Antibody Fv design against an RNA-binding S4 domain-containing protein

The starting design is an antibody Fv that holds the N-terminal tail of its target between the heavy and light chains, with its loops resting on the neighbouring strands. The target is an RNA-binding S4 domain-containing protein from Verrucomicrobiota, possibly a single domain of it. All structures and binding effects here come from computation, not experiment.

Target sequence: MSSLSPTTITIQSDVIELCQILKFEGLVSSGGEAKQIIVNELVKVNGETETRKRRKISHGDTIEYQGSSYLVAGPTAS

Starting design: VH: QVQLQQSGAELVRPGTSVKISCKASGYTFTDYIMGWVKQRPGHGLEWIGDIRPKDGKTNYNEKFKGKATLTADTSSSTAYMQLSSLTSEDSAVYFCATIVAAKVYWGQGTTLTVSS VL: DIQMTQSSSSFSVSLGDRTTITCKASEDHSNKRAWFQQKPGNAPRLLISGVSYLSTGVPSRFSGSGSGKDYTLSITSLQTEDVATYYCQQQSKNSVTFGGGTKLEIK

Here is the predicted structure of the unmutated complex.
Amino acid sequence: MSSLSPTTITIQSDVIELCQILKFEGLVSSGGEAKQIIVNELVKVNGETETRKRRKISHGDTIEYQGSSYLVAGPTAS
Amino acid sequence: QVQLQQSGAELVRPGTSVKISCKASGYTFTDYIMGWVKQRPGHGLEWIGDIRPKDGKTNYNEKFKGKATLTADTSSSTAYMQLSSLTSEDSAVYFCATIVAAKVYWGQGTTLTVSS
Amino acid sequence: DIQMTQSSSSFSVSLGDRTTITCKASEDHSNKRAWFQQKPGNAPRLLISGVSYLSTGVPSRFSGSGSGKDYTLSITSLQTEDVATYYCQQQSKNSVTFGGGTKLEIK
Repeated sequence: MSSLSPTTITIQSDVIELCQILKFEGLVSSGGEAKQIIVNELVKVNGETETRKRRKISHGDTIEYQGSSYLVAGPTAS
Repeated sequence: QVQLQQSGAELVRPGTSVKISCKASGYTFTDYIMGWVKQRPGHGLEWIGDIRPKDGKTNYNEKFKGKATLTADTSSSTAYMQLSSLTSEDSAVYFCATIVAAKVYWGQGTTLTVSS
Repeated sequence: DIQMTQSSSSFSVSLGDRTTITCKASEDHSNKRAWFQQKPGNAPRLLISGVSYLSTGVPSRFSGSGSGKDYTLSITSLQTEDVATYYCQQQSKNSVTFGGGTKLEIK
């Protein structure tokens, strides 16, 4: 949880699904919990509420959950 | 546009309390954690704590437990920090800050002077 | 709490030079490091998060690197507007800590 700088989430692929990244980062304990919080409108992507559990997330995307902001860093394309 | 407007400078006596406000606008106040920082000349930046406005959950730096109390008023989109039992060591500039979509926003700072 | 040590409290540099500021953490939490810039009278400004991720609007002459406990902020081709105090920062589960700051001055 971070109030003064965004927490960076590093992904090894160009793309990851929203529900997968929440689980892998330990923000939720299961895929079922990830699905529930997303469908219940508790997650934002790039500042907007996201309800799609399979939303594709890539380098430069942001995620908000429980008041914390996360910055996704993936393989650099340049 | 995200803005954090802090209350004005305070000049207070030792042993009293003060309450500094941080009014948020341009975003959904209840969706983002608000942090607080102390800055005193020669001591750099010190994290005081943060608050989650939706449910009032707080985390404090151990150094500031018993000194600082963080609250939030969701109806006015305002975070508060109360400092108690003031001493000259509490004289500092205090900032509130939040993170929206990975960008950090700061209040303008509130100068507190504790003088006998 | 994790302690963050900036070994130099200040140093003087020439315009156009490459400058490196170092920070050492007491524990290894490698992807939870940030760098802030602060000029007198202003709030801090985020430069780098996640060890090396350049924040939006920050000039490309700034870069971050490091691994384990040792982290650096580099400024290539130093400009007059880069005169400031620089703080490293780390966060753990329920704690945020800043280094003591490194003040850059122009020779």

Binder residues carry the prefix H: or L: and are numbered sequentially along each chain; target residues have no prefix. Target L4 sits among H:V37, H:W47 and L:F98, while H:D50, L:Q89 and L:Q91 hydrogen bond to S3, S5 and S2 respectively. Beyond the tail, H:A101 and H:A102 lie by E64 and S69, and H:D31 forms a salt bridge with K44.

The first mutant changes T to S at position H:28, R to G at H:52 and T to A at H:98. Predicted binding moves sharply downward. H:28 grazes K44 with either side chain, H:98 has no lasting target contact, and H:52 loses only a faint touch on Q66. These contacts do not explain so large a drop.

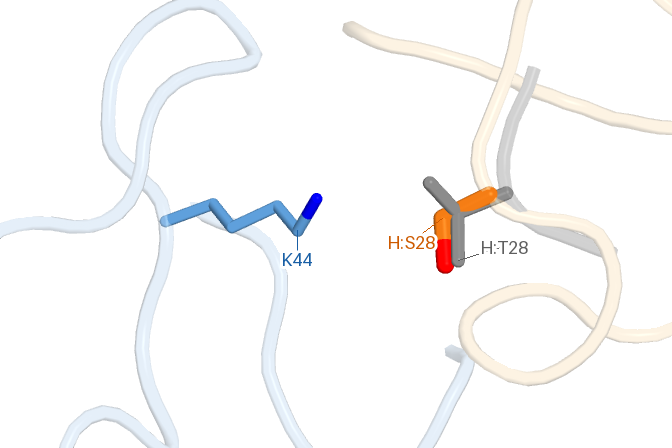
T to S at H:28 beside target K44, with the old side chain gray, the new one orange and target residues blue. Only one of the repeated predictions is pictured each time, with dashes for its possible hydrogen bonds; the description keeps to bonds found in a majority of the models.

For A to D at position H:101 with A to G at H:102, the predicted binding call is a loss. H:D101 keeps the backbone hydrogen bond to E64 and adds a bond to the G47 backbone. H:A102 had nestled against P6, T62 and L71 and bonded to S69 through its backbone; glycine keeps only glancing contacts. The missing methyl group may matter, as may an acid placed near E64.

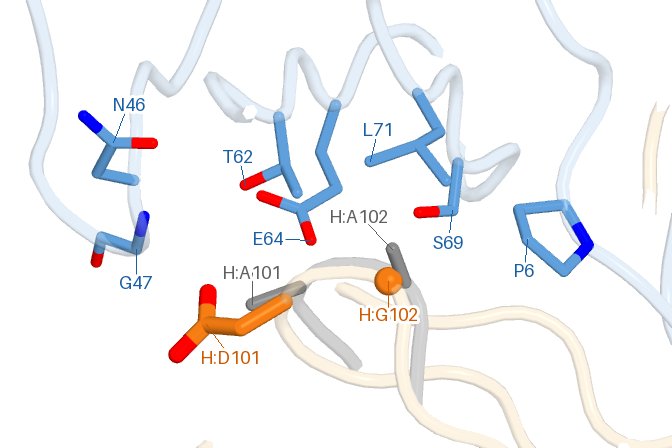
A to D at H:101 and A to G at H:102, with target P6, G47, T62, E64, S69 and L71.

With I to V at position H:99 and Q to N at L:91, the variant is predicted to bind better than the starting design. H:V99 leaves S3 but still covers L4, S5, P6 and S69. The shorter amide at L:91 trades S2 for hydrogen bonds to S5 and the backbone of S3 and S5, and H:V104 now meets L4. The smaller pair may let the tail settle more snugly. Both substitutions carry forward in the best design so far.

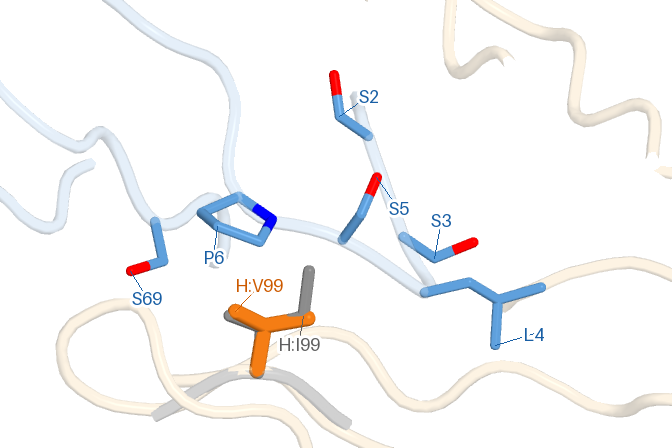
I to V at H:99, with target S2 through P6 and S69.

The next mutant combines K to E at position H:57, A to I at H:101 and N to S at L:31. Predicted binding stays about level, and none is kept. H:57 touches M1 with either charge. H:I101 exchanges the backbone bond to E64 for contact with N46, G47 and T62, while H:A102 loses T62. L:S31 gains a backbone bond to T8. The gains and losses may simply cancel.

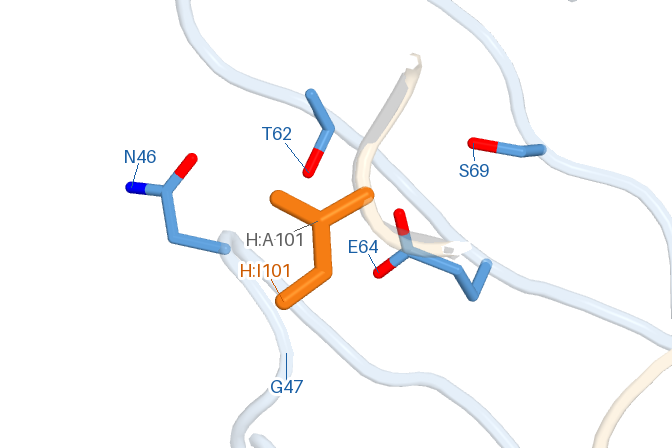
A to I at H:101, with target N46, G47, T62, E64 and S69.

For A to N at both positions H:101 and H:102, the computed call is a loss against the best design so far. H:N101 bonds to E64 as alanine did. H:N102 keeps P6 and T62 but loses L71 and the backbone bond to S69, and L:L46 comes off P6. Glycine also lost that hold, suggesting that alanine is the size this partly hydrophobic spot accepts.

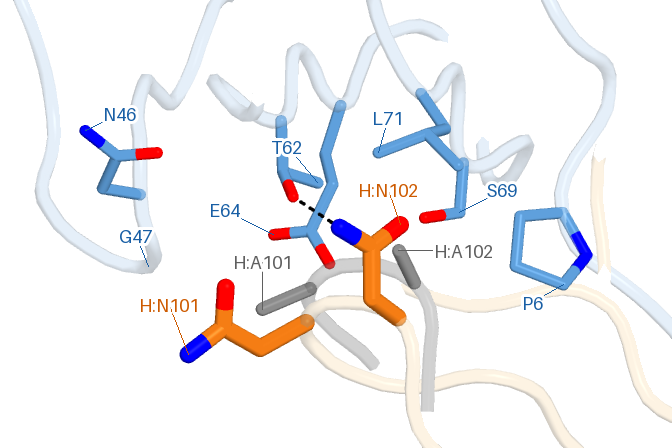
A to N at H:101 and H:102, with target P6, T62, E64, S69 and L71.

With D to G at position H:50, A to K at H:97 and N to E at L:91, the variant is predicted to bind far worse. H:G50 cannot keep the hydrogen bond to S3, and L:E91 bonds to S2 in place of S3 and S5. H:K97 reaches the backbone of S3 and L4, but brings a charge beside the hydrophobic L4 pocket, where H:V104 loses contact. Any of these could be costly.

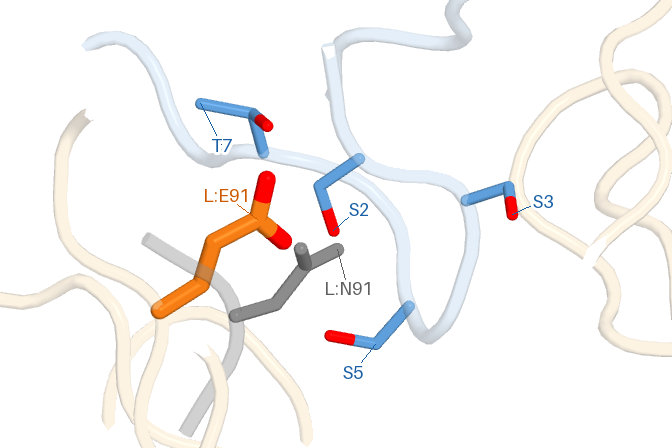
N to E at L:91, with target S2, S3, S5 and T7.

Another mutant changes I to V at position H:33, A to I at H:101 and H to I at L:29. Predicted binding moves upward, and all three join the best design so far. H:V33 preserves contact with M1 and the backbone bond to G67. H:I101 gives up its E64 bond to lie against G47 and T62, and L:29 stays clear of the target. Elsewhere, L:K32 gains a salt bridge with E25 and a bond to the T8 backbone, and L:F36 meets S5. The benefit may be indirect, especially as H:I101 also appeared in a neutral mutant.

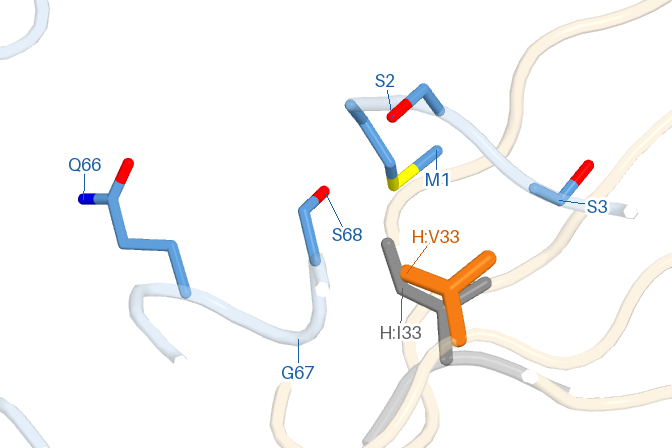
I to V at H:33, with target M1, S3, Q66 and G67.

For V to Y at position H:33, G to A at H:35 and K to D at L:32, the predicted call is a loss. H:Y33 keeps the G67 bond but shifts from M1 to S3. H:A35 presses on S3 and L4, which glycine only brushed, and H:V104 loses L4. L:D32 still touches T7 but loses the links to T8 and E25. An acid facing E25 and crowding at the tail are both plausible causes.

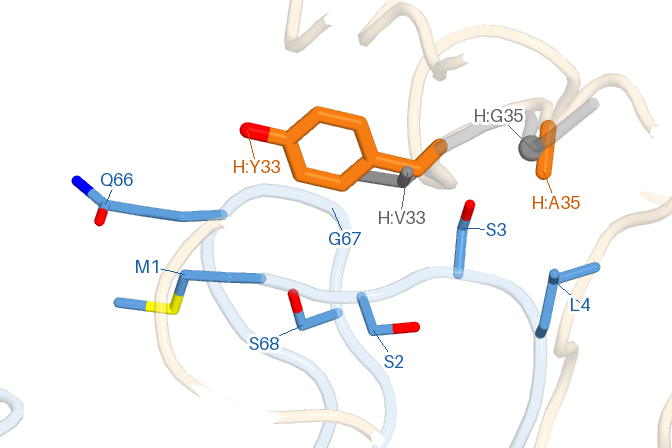
V to Y at H:33 and G to A at H:35, with target M1, S3, L4 and G67.

With D to E at position H:31 and G to K at H:35, the variant is expected to bind far worse than the best design so far. The salt bridge to K44 survives. H:K35 pushes against S3 and L4 and bonds to the S3 backbone, while H:D50 switches from S3 to S2 and H:V33 loses M1. The lysine probably displaces the tail.

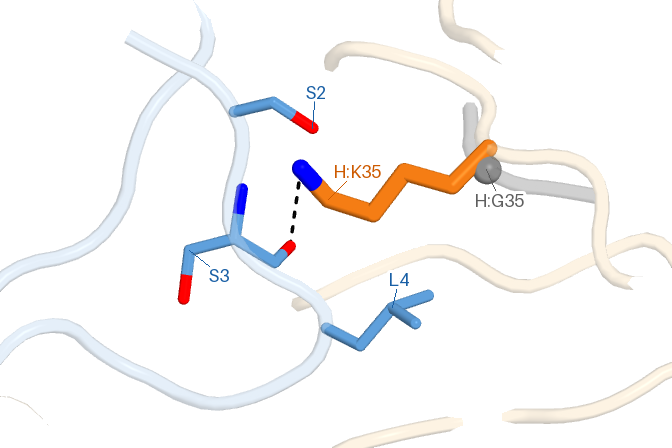
G to K at H:35, with target S2, S3 and L4.

The next mutant has Y to R at position H:32 and Y to V at L:53. Modelled binding moves downward. Where tyrosine rested on E64, H:R32 forms a salt bridge with it, but also approaches the like-charged K44. L:V53 keeps L71 without reaching H59 and G60 as the ring did, and H:A102 loses L71 and its S69 bond. Repulsion and lost surface may outweigh the new ion pair.

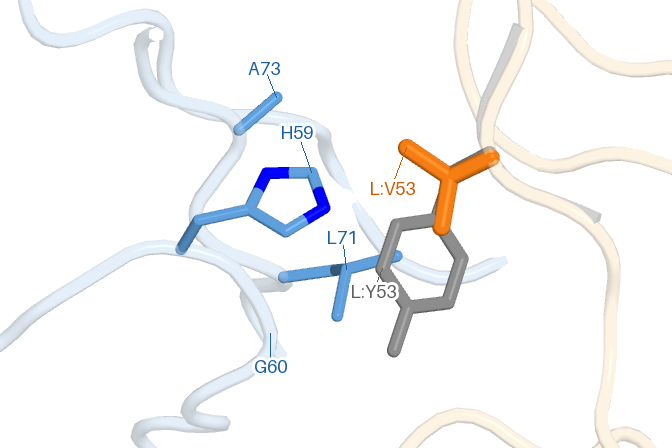
Y to V at L:53, with target H59, G60 and L71.

For G to A at position L:50 with N to D at L:91, the predicted call is a large loss. L:A50 touches T8 but lacks glycine's backbone bond to it, and neighbouring L:K32 loses T7, T8 and E25. L:D91 abandons the hydrogen bonds to S5 and T7 for S2, much as glutamate turned to S2. Aspartate matches asparagine in size but cannot donate hydrogen bonds, which may be the difficulty.

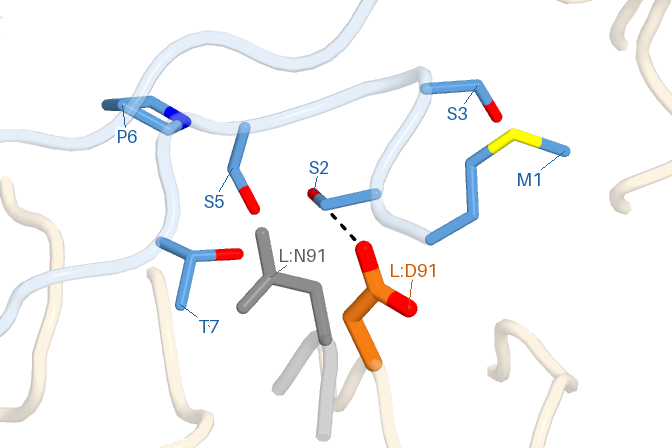
N to D at L:91, with target S2, S3, S5 and T7.

With R to I at position H:52 and N to L at L:31, the variant is predicted to bind far worse. By now H:R52 touches M1 and bonds to the Q66 backbone; isoleucine keeps only M1. L:L31 leans on T8, which asparagine merely skimmed, and L:K32 loses its links to T8 and E25. Hydrophobic contact seems a poor exchange for these polar anchors.

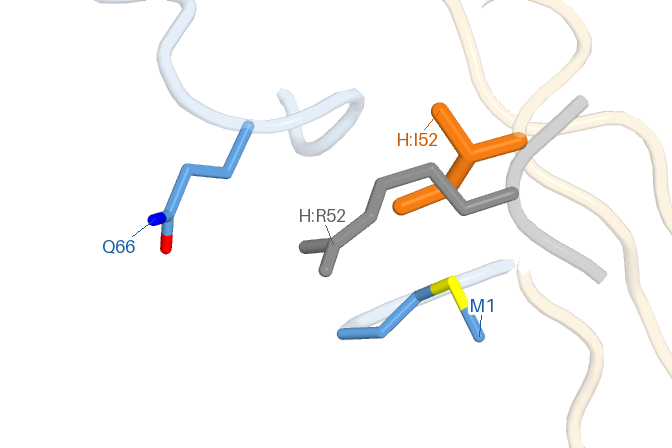
R to I at H:52, with target M1 and Q66.

Another mutant combines D to W at position H:31, Y to A at H:32 and D to N at H:50. Predicted binding shows no clear movement, so the best design so far stays. H:W31 replaces the K44 salt bridge with broad contact across L42, V43, K44 and E64, perhaps making up for H:A32 leaving E64. H:N50 still bonds to S3, suggesting that the hydrogen bond matters more there than the charge.

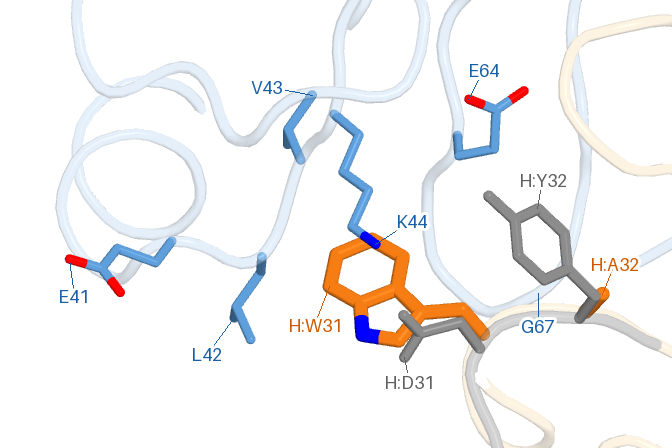
D to W at H:31 and Y to A at H:32, with target L42, V43, K44 and E64.

For G to L at position H:35 with N to Y at L:94, the computed call is a large loss. H:L35 contacts S3 and L4, but H:W47 loses L4 and H:D50 loses its S3 bond. L:Y94 lies against M1 without asparagine's bond to its backbone. A hydrophobic side chain at H:35 appears to disturb the tail much as lysine did, which points to size.

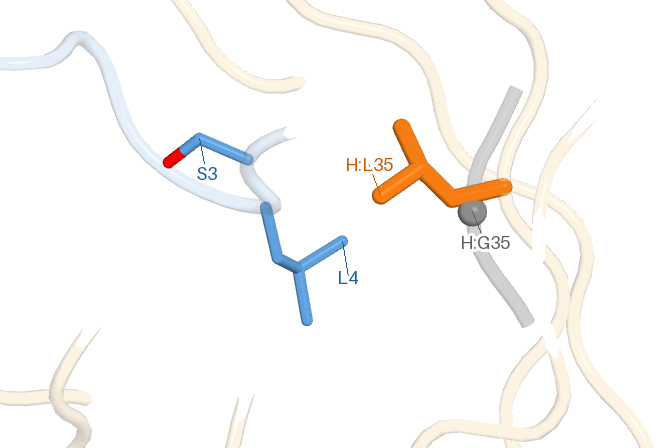
G to L at H:35, with target S3 and L4.

With Y to N at position H:32, D to G at H:50 and G to N at L:50, the variant is expected to bind far worse. H:N32 hardly reaches E64, and H:G50 forfeits the S3 bond. Like alanine before it, L:N50 touches T8 without the backbone bond, and L:K32 loses T7 and T8. Since a small residue at H:32 was tolerated alongside H:W31, the other two substitutions look the likelier causes, though none is isolated.

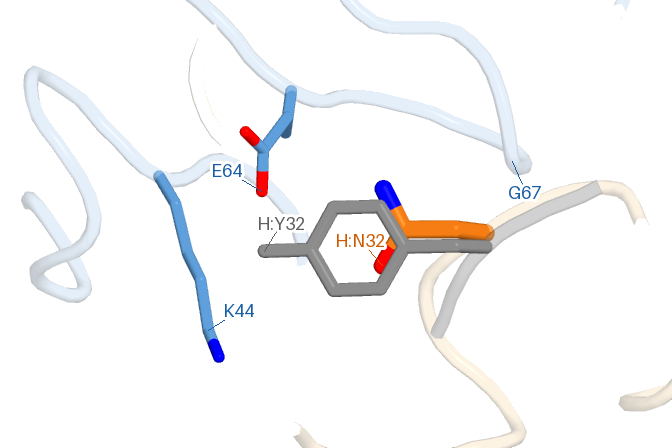
Y to N at H:32, with target K44, E64 and G67.

A further mutant has G to W at position H:35 and R to W at H:52. Predicted binding moves steeply downward. H:W35 contacts S2, S3 and L4 and bonds to the S3 backbone, yet H:W47 again loses L4 and H:D50 its S3 bond. H:W52 lies on Q66 and G67, dropping M1 and the Q66 backbone bond. The rings probably disrupt a better fit than they provide.

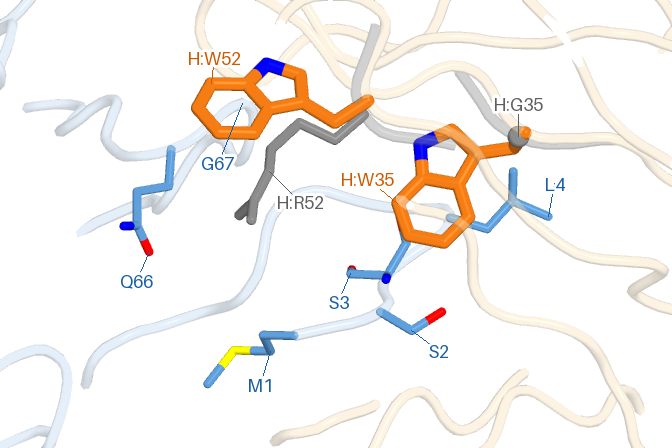
G to W at H:35 and R to W at H:52, with target M1 through L4, Q66 and G67.

The best design overall carries I to V at H:33 and H:99, A to I at H:101, H to I at L:29 and Q to N at L:91. It is predicted to bind far better than the start, with a confidently modelled interface.

Final design: VH: QVQLQQSGAELVRPGTSVKISCKASGYTFTDYVMGWVKQRPGHGLEWIGDIRPKDGKTNYNEKFKGKATLTADTSSSTAYMQLSSLTSEDSAVYFCATVVIAKVYWGQGTTLTVSS VL: DIQMTQSSSSFSVSLGDRTTITCKASEDISNKRAWFQQKPGNAPRLLISGVSYLSTGVPSRFSGSGSGKDYTLSITSLQTEDVATYYCQQNSKNSVTFGGGTKLEIK

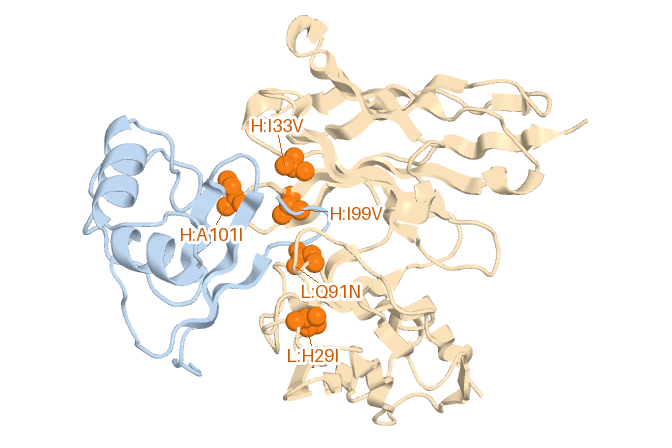
The final complex, target pale blue and binder pale orange, with side chains that differ from the start as orange spheres.

The predictions favor a snug, uncrowded groove for the target's tail. L4 wants the hydrophobic pocket of H:V37, H:W47, H:V99, H:V104, L:V96 and L:F98. The serines and threonines around it want hydrogen-bonding partners: D or N at H:50 for S3, L:Q89 for S5, and a short neutral amide at L:91 for S5 and T7. Outside the groove, the favored residues are R at H:52 for the Q66 backbone, K at L:32 for T8 and E25, A at H:102 for P6, S69 and L71, and Y at L:53 across H59, G60 and L71. H:31 and H:32 can tolerate a joint change, and H:101 accepts A or I.

Although the substitutions were tested in combination, the recurring predicted losses argue against any side chain at H:35 or L:50, an acid at L:91, glycine at H:50, and replacing H:R52 or H:A102. Extra contact with this target seems to help little when it dislodges the tail's existing hydrogen bonds.